# Designing a minibinder for a Youngiibacter fragilis protein

The target is the trigger factor C-terminal domain-containing protein from Youngiibacter fragilis.

Target sequence: MIIPEDGNMADTVIEKYVQAQEVDVPEDMFEEELRLLLIEEAHRAQYSSFLTGEFRILTPEEKSEAYEALKKIAYLNIKTELVIKNIIEDQHIEVTKEELEEEAYGISLRQNVTLEQIKDFFGEDLSALRQDVLAKKAEKYIRSLTG

Starting binder sequence: MDEFIREVLERLAPKFEEWERRIKRLSERFRRRGGSRARFSTRRRLRELRFLFFRIRSILSEIEENGGEIPYERFVELVILFGKFFRLLEILER

Predicted complex (target, then binder):
């Protein structure tokens, strides 16, 4: 699996590790992530009302609680990305062509798509998939430290 | 029921071609801009958009292979996936 919907379920170990790290989260990265999450939440709420037939206007308190929750999520998202990046650099994690092809093959099976379709989106050499595989290897490294 | 589903799939076919073109345009735009710290959030979302596209196509192929029959849970999944897909597409295209 490339990345779960929001990364929450398989990432309890990752989340604890990330929370323990001393990493400065740049304000601009946090603000951009929060901005995107706010837009996504607004769209999610609108779509949910369509599915359920219920329209809700949040109270000021509910809006404040949702906003604070999104701030926490935005911060953790950026911190996680930075921790992953630092691990890749510090541990000199690399990806082989064979590992890229193995990942692409796995995607083709899980998503019922051809390898050619995958190469349309990730490049003939699968270079756009490289960051996904690097992140998976960094997560595996983190799990090796805690378990 | 086969005929209704076949009609829906026929209406969706040109939409998938359109959506594929839009995703490829987004991919090229973000490749040209190069890497920066501010682009982590956008890159992650583009990755998710691509996989949502694949997942939706896979479910629709399954429906077609099954003669238009789907379990309720699969139908609910499809609706949710379309919602996530359109949300990401709008955000990324601004």
């Amino acid at each position: 699996m490339i990345i779960p919907e929001d990364g929450n379920m398989a990432d309890t170990v990752i989340e604890k590790y990330v929370q323990a790290q001393e990493v400065d989260v740049p304000e601009d990265m946090f603000e951009e992530e929060l901005r995107l999450l706010l837009i996504e939440e607004a769209h999610r709420a609108q779509y949910s009302s369509f599915l359920t037939g219920e329209f809700r206007i949040l109270t000021p308190e509910e809006k404040s609680e949702a906003y604070e929750a999104l701030k926490k999520i935005a911060y953790l998202n950026i911190k996680t990305e930075l921790v992953i990046k630092n691990i890749i650099e510090d541990q000199h994690i690399e990806v082989t062509k064979e590992e890229l092809e193995e990942e692409a093959y796995g995607i083709s099976l899980r998503q019922n798509v051809t390898l050619e379709q995958i190469k349309d989106f990730f490049g003939e050499d699968l270079s756009a998939l490289r960051q996904d595989v690097l992140a998976k290897k960094a997560e595996k490294y983190i799990r090796s430290l805690t378990g | 029921m086969d005929e209704f589903i076949r009609e829906v799939l026929e209406r969706l076919a040109p939409k998938f071609e359109e959506w594929e073109r839009r995703i490829k345009r987004l991919s090229e735009r973000f490749r040209r801009r190069g890497g920066s710290r501010a682009r982590f959030s956008t890159r992650r979302r583009l990755r998710e958009l691509r996989f949502l596209f694949f997942r939706i196509r896979s479910i629709l192929s399954e429906i077609e292979e099954n003669g238009g029959e789907i379990p309720y849970e699969r139908f609910v999944e499809l609706v949710i996936l379309f919602g996530k897909f359109f949300r990401l597409l709008e955000i990324l295209e601004r």

Every structure and every verdict on binding here comes from computation rather than measurement.

## Design 1: K84D/R87F

What happens when two basic residues in binder helix 3 become aspartate and phenylalanine? The pair is predicted to be advantageous and gives a new running best. Binder Lys84 has no lasting partner, whereas Asp84 hydrogen-bonds to target His43. Binder Phe87 keeps the arginine's packing against target Glu40 and His43 but exchanges target Arg44 for Ile39, plausibly a good neighbour for a nonpolar ring.

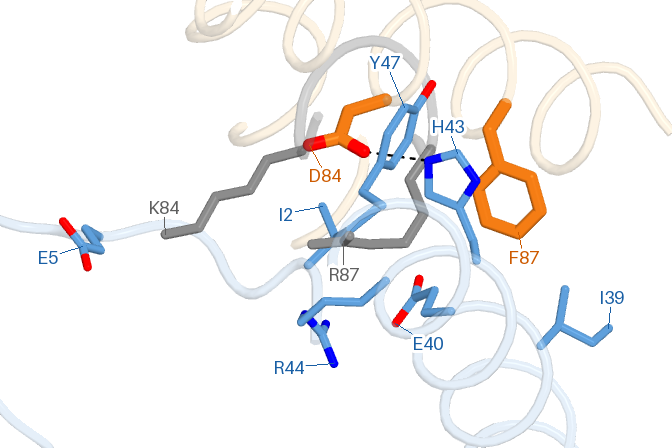
R87F and K84D near target Ile39, Glu40 and His43, with old side chains gray, new ones orange and target residues blue. The close-ups each come from a single predicted structure, whose polar contacts are dashed; the text counts only contacts that most of the models share.

## Design 2: E20P/F30L/R43A/R57E

How do binder helices 1 and 2 take proline, leucine, alanine and glutamate? The combination is predicted to be damaging and is dropped. Binder Glu57 gains a hydrogen bond to target Gln117, but Ala43 gives up a salt bridge to target Glu81, Leu30 leaves target Gln131, and Pro20 only grazes target Phe121. Proline may also distort helix 1.

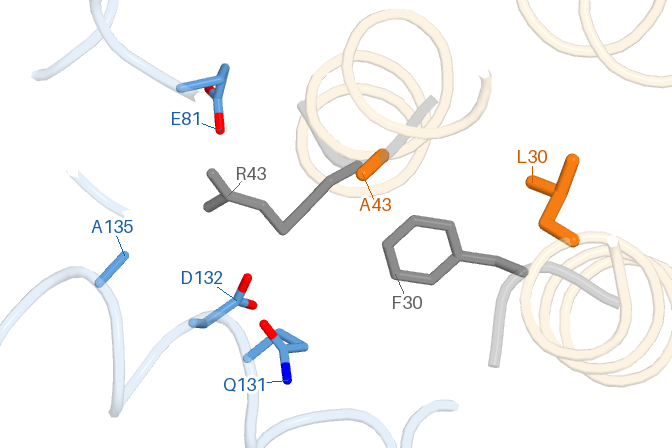
R43A and F30L beside target Glu81, Gln131 and Asp132.

## Design 3: S36G/S41R/R45Y/G83Y

What comes of a loop glycine, plus an arginine and two tyrosines in binder helices 2 and 3? Predicted to be advantageous, all four join the running best.

The binder shifts its pose. Where its Ser41 offers a hydrogen bond to target Glu33, Arg41 forms salt bridges with target Glu33 and Glu40. Binder Tyr45 surrenders those same bridges but lies against target Leu36 and hydrogen-bonds to Glu40. Binder Tyr83 covers target His43, Gln46 and Tyr47, a surface glycine hardly reaches. The unchanged binder Arg39 also pairs with target Glu33 and Glu81. Both charge matching and fuller packing may contribute.

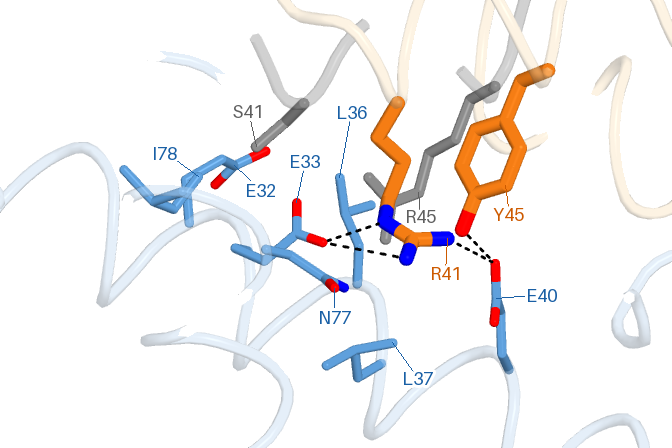
S41R and R45Y with target Glu33, Leu36 and Glu40.

## Design 4: R43E/R47F/F54L/F87M

What if the binder reverses a charge, gains a ring at 47 and loses rings at 54 and 87? This is predicted to be severely damaging, so the running best stands. Binder Glu43 loses the salt bridge to target Asp132, which it may now repel. Binder Leu54 lets go of target Val113, and Met87 of target Ile39. New packing by binder Phe47 on target Ile107 and Leu129 apparently cannot compensate.

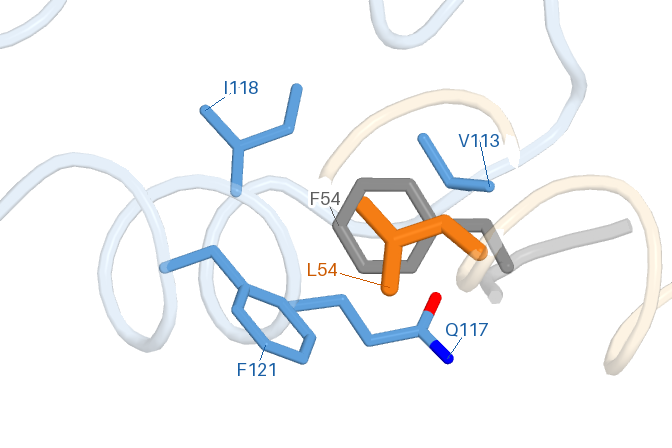
F54L among target Val113, Gln117, Ile118 and Phe121.

## Design 5: R39V/F87Y

How does the binder fare with valine in the loop before helix 2 and tyrosine in helix 3? The pair is predicted to be highly damaging and is discarded. No reliable bound arrangement emerges, leaving only the old contacts as clues. Valine cannot reproduce binder Arg39's salt bridges to target Glu33 and Glu81, and the added hydroxyl at binder position 87 may fit poorly beside target Ile39.

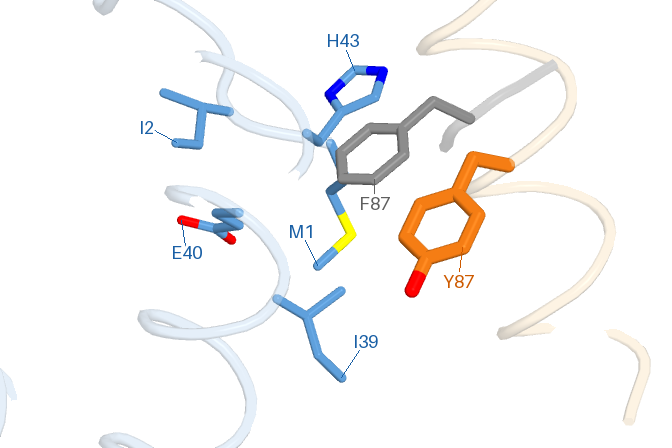
F87Y next to target Ile2, Ile39, Glu40 and His43.

## Design 6: F40H/R44H/R50F/R57S

What follows when binder helix 2 trades a phenylalanine and three arginines for two histidines, phenylalanine and serine? These mutations are predicted to be tolerated, with essentially no change, and are not carried forward. Binder His40 keeps the backbone hydrogen bond to target Glu81 but loses packing on Ile84 and Lys85. Binder Phe50 exchanges a hydrogen bond to the backbone of target Phe121 for broader packing, so gains and losses may cancel. Binder Arg44 and Arg57 have little contact to lose.

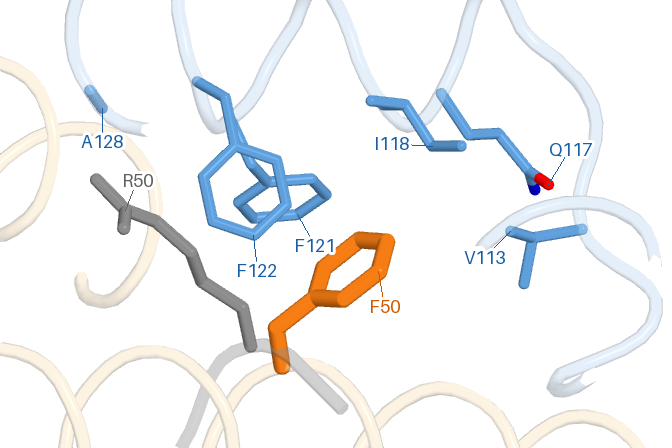
R50F with target Val113, Ile118, Phe121 and Phe122.

## Design 7: R41D/R43K

What do aspartate and lysine do in place of two arginines in binder helix 2? They are predicted to be strongly damaging and are left behind. The binder cannot be placed with confidence. Its Asp41 would bring negative charge to target Glu33 and Glu40, a likely source of repulsion. Binder Lys43 stays positive, though it may not match arginine's reach to target Asp132.

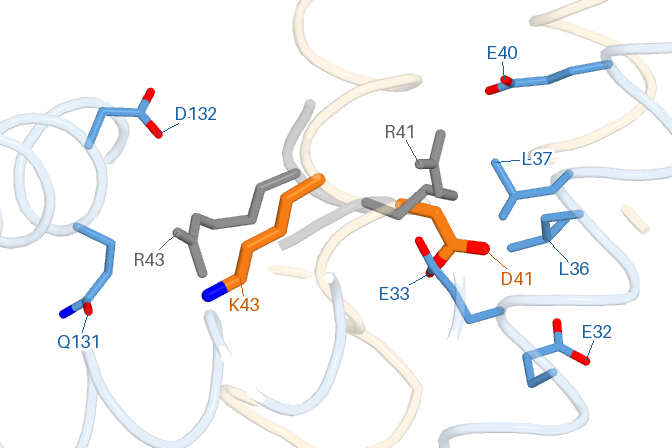
R41D and R43K laid onto the earlier pose, near target Glu33, Glu40 and Asp132.

## Design 8: F54E/Y83N/F87N/L88I

What results when three aromatic residues in binder helices 2 and 3 become smaller polar ones, and a leucine becomes isoleucine? The set is predicted to be severely damaging, leaving the running best in place. The modelled complex is uncertain, but lost packing is a reasonable explanation. Binder Phe54 ordinarily rests on target Val113 and Phe121, while binder Tyr83 and Phe87 share target His43. Glutamate and asparagine offer much less nonpolar surface.

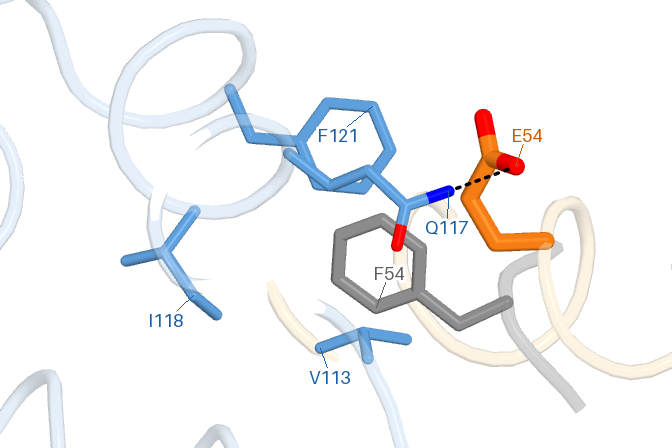
F54E beside target Val113, Ile118 and Phe121.

## Design 9: R41M/Y83L

How do methionine and leucine compare with arginine in binder helix 2 and tyrosine in helix 3? Together they are predicted to be very damaging, and neither is kept. No dependable pose is found. Binder Met41 is long but lacks the charge to pair with target Glu33 and Glu40, while binder Leu83 has neither a ring to lay against target Tyr47 nor a hydroxyl to offer Gln46.

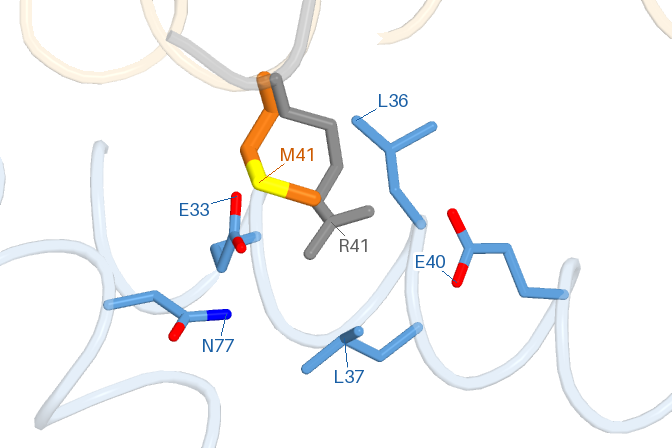
R41M overlaid on the earlier pose, with target Glu33, Leu36 and Glu40.

## Design 10: E48R/I80P/D84G/F87Y

What about a charge reversal in binder helix 2, with proline, glycine and tyrosine in helix 3? This design is predicted to be highly damaging and is set aside. Its placement is unresolved. Proline and glycine could destabilize the helix while removing binder Ile80's packing on target Tyr47 and Asp84's hydrogen bond to target His43. Any benefit from binder Arg48 near target Glu5 is hidden.

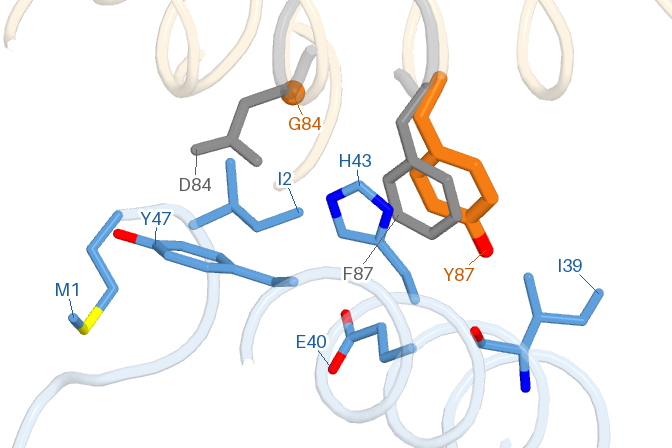
F87Y and D84G laid onto the earlier pose, beside target Ile2, Ile39 and His43.

## Design 11: R41N/R57T

What happens if two arginines in binder helix 2 become neutral polar residues? The exchange is predicted to be severely damaging and is not adopted. There is no trustworthy new pose to inspect. Because binder Arg57 only brushes target Gln117, and its replacement is tolerated in design 6, suspicion falls on losing binder Arg41's salt bridges to target Glu33 and Glu40.

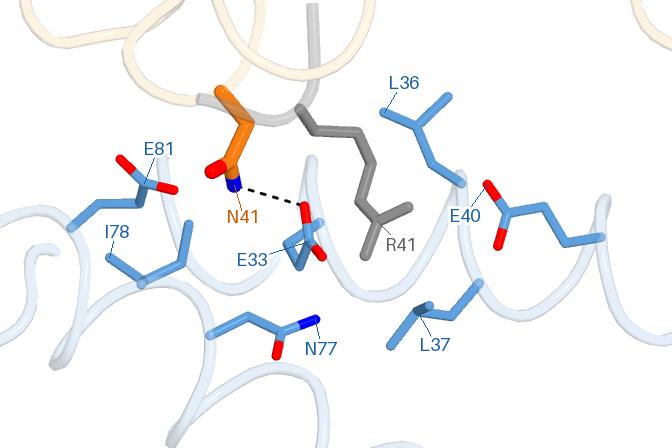
R41N near target Glu33, Leu36 and Glu40.

## Design 12: R39L/F40M/R57M/D84T

How does the binder respond to a loop leucine, two methionines in helix 2 and threonine in helix 3? Predicted to be strongly damaging, these mutations go no further. The bound geometry is unclear. Possible costs include binder Arg39's salt bridges to target Glu33 and Glu81, Phe40's packing on target Ile84 and Lys85, and Asp84's hydrogen bond to target His43.

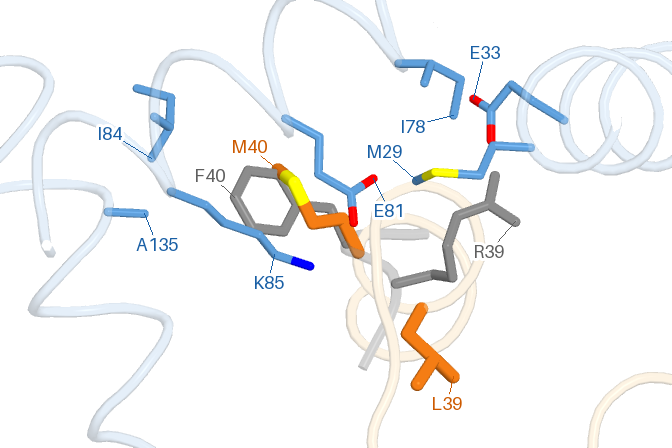
R39L and F40M superimposed on the earlier pose, with target Glu33, Glu81, Ile84 and Lys85.

## Design 13: R39H/R44Y/Y45F/R50G

What is the effect of removing three arginines and a tyrosine hydroxyl in and just before binder helix 2? It is predicted to be very damaging, and the running best holds. Binder His39 hydrogen-bonds to target Glu33 but lacks arginine's salt bridges. Binder Phe45 loses the hydrogen bond to target Glu40, Gly50 abandons target Phe121 and Phe122, and Tyr44 merely skims target Glu5. The lost polar links may outweigh the new packing around binder positions 39 and 40.

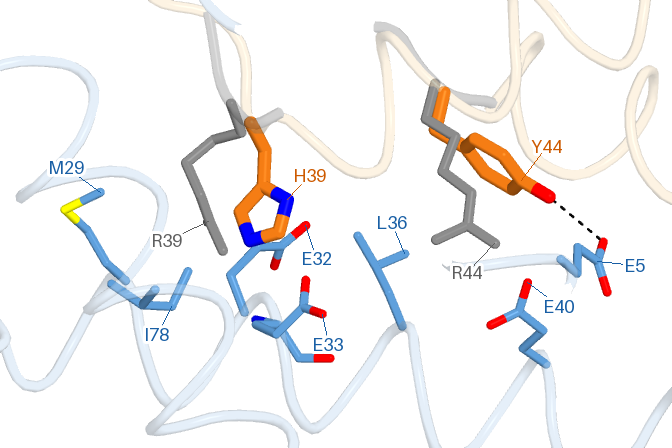
R39H and R44Y with target Glu5, Glu33, Leu36 and Ile78.

## Design 14: G35S/E48D

What do a loop serine and a shorter acid in binder helix 2 bring? Both enter the running best, as the pair is predicted to be advantageous. Binder Glu48 sits close to target Glu5, whereas Asp48 has no persistent contact, which may ease repulsion between like charges. Binder Ser35 adds only a faint touch on target Gln131, so the contacts offer a partial explanation at most.

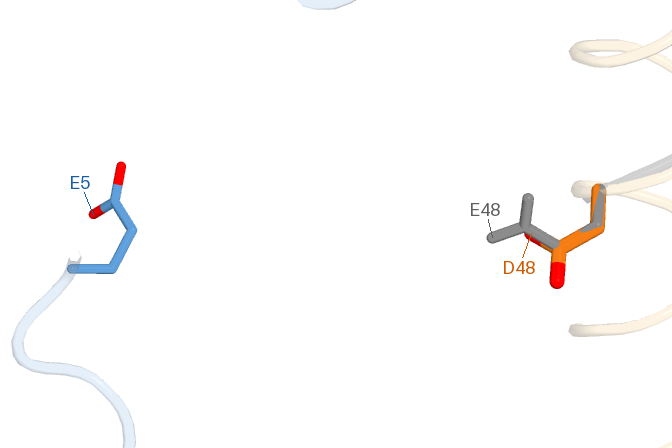
E48D and target Glu5.

## Design 15: R39S/F86D

What if a loop arginine becomes serine and a phenylalanine in binder helix 3 becomes aspartate? The result is predicted to be highly damaging and is rejected. The pose moves, and binder Ser39 retains none of arginine's contacts with target Met29, Glu33 and Glu81. Neither residue at binder position 86 steadily meets the target, so any harm there may act through the binder's own fold.

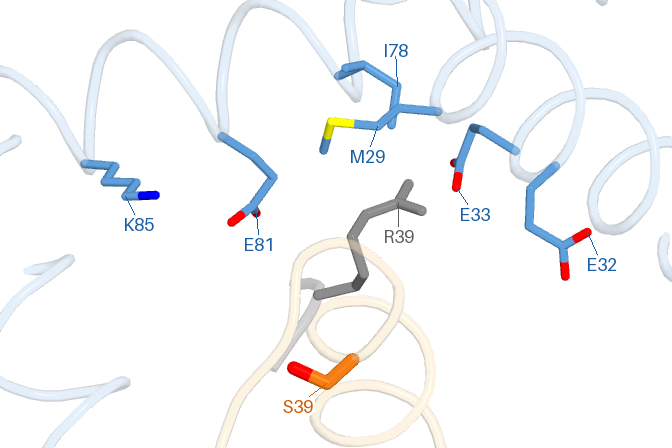
R39S near target Met29, Glu33 and Glu81.

## Design 16: F40K/F54M/I80V/F87K

How do binder helices 2 and 3 fare with flexible chains replacing three rings, and valine replacing isoleucine? The combination is predicted to be severely damaging and is dropped. Packing thins at each site, the probable cause: binder Lys40 loses target Ile84 and Lys85, Met54 loses target Ile118 and Phe121, Val80 loses target Leu51, and Lys87 loses target Ile39 and Glu40.

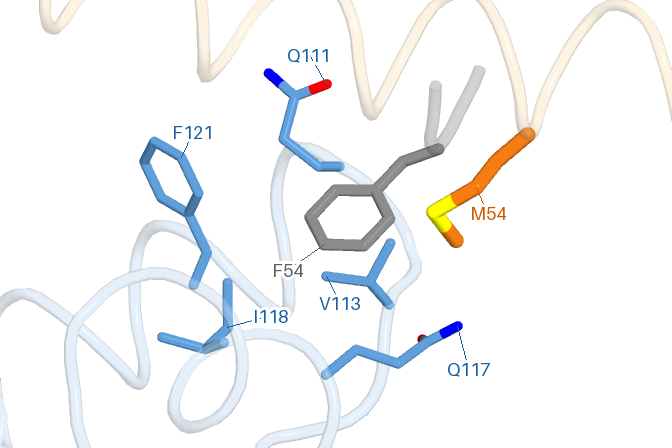
F54M among target Val113, Gln117, Ile118 and Phe121.

## Design 17: R41S/F54W

What comes of restoring the original serine and enlarging a ring in binder helix 2? This pairing is predicted to be strongly damaging, so the running best is unchanged. No convincing pose emerges. Serine cannot supply binder Arg41's salt bridges to target Glu33 and Glu40, and binder Arg45, which supplies them in the starting design, is now tyrosine. The tryptophan's effect cannot be separated here.

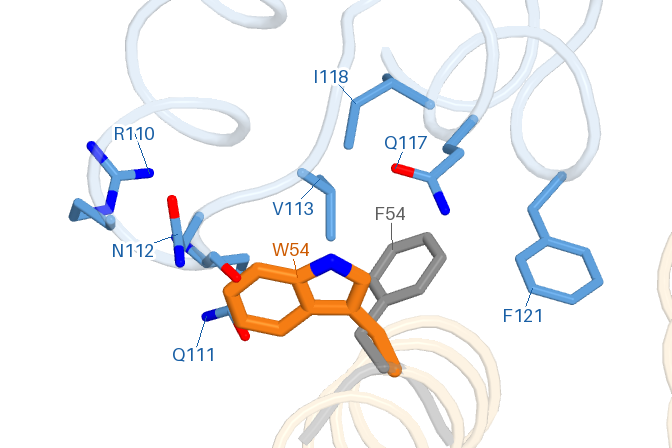
F54W laid onto the earlier pose, near target Gln111, Val113 and Phe121.

## Design 18: R31L/R47T/R50V/F54W

What happens when that tryptophan accompanies leucine, threonine and valine in place of arginines in binder helices 1 and 2? The set is predicted to be advantageous and becomes the running best.

Binder Trp54 keeps phenylalanine's partners and also reaches target Ile107 and Gln111. Unlike the arginine it replaces, binder Leu31 settles against target Phe122 and Ala128. Binder Val50 loses a hydrogen bond but still meets target Phe121 and Phe122, while Thr47 remains peripheral. Fuller coverage of this largely nonpolar patch probably helps, and the result points to R41S as the likelier problem in design 17.

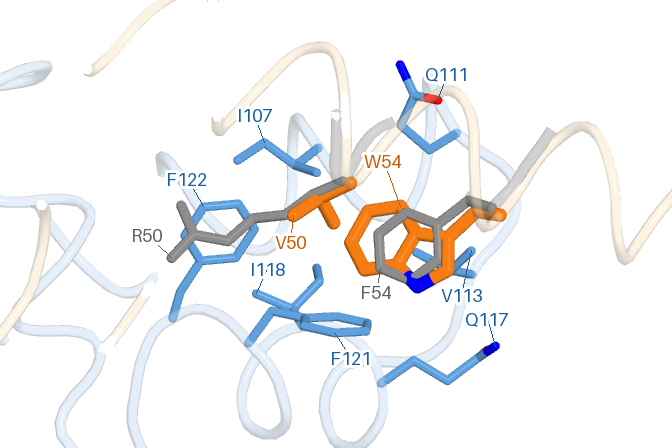
F54W and R50V with target Ile107, Gln111, Phe121 and Phe122.

## What this target wants from a binder

Design 18 is the overall best, with a predicted interface far better than the starting one. It combines the mutations of designs 1, 3, 14 and 18.

Final binder sequence: MDEFIREVLERLAPKFEEWERRIKRLSERFLRRGSGRARFRTRRYLTDLVFLFWRIRSILSEIEENGGEIPYERFVELVILFYDFFFLLEILER

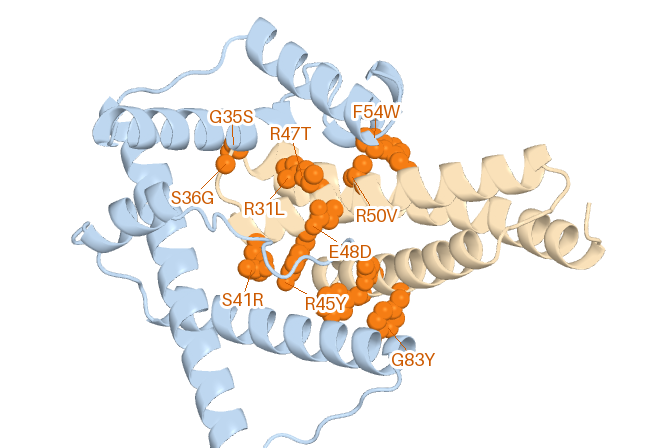
The whole final complex, with the target pale blue, the binder pale orange and side chains that differ from the start as orange spheres.

The predictions favor arginines at binder positions 39, 41 and 43, facing the target acids Glu81, Glu33, Glu40 and Asp132. Every design that replaces one of these arginines fares worse, though always with other mutations present. Nearby, they favor binder Tyr45 for its hydrogen bond to target Glu40, and a ring at binder position 40, where phenylalanine is retained and histidine is tolerated in one combination.

Around target Ile107, Val113, Ile118, Phe121 and Phe122, the predicted preference is for nonpolar cover: a large aromatic at binder position 54, supported by Leu31 and Val50. On binder helix 3, the favored set is Ile80, Tyr83 and Phe87 along target Ile39, His43, Tyr47 and Leu51, with binder Asp84 hydrogen-bonding to target His43.

The predictions argue against neutralizing or reversing the paired arginines, exchanging interface rings for smaller or charged chains, crowding target Glu5 with an acid, and putting proline into the helices. Since no mutation is tried alone, these preferences are firmer for patches than for single residues.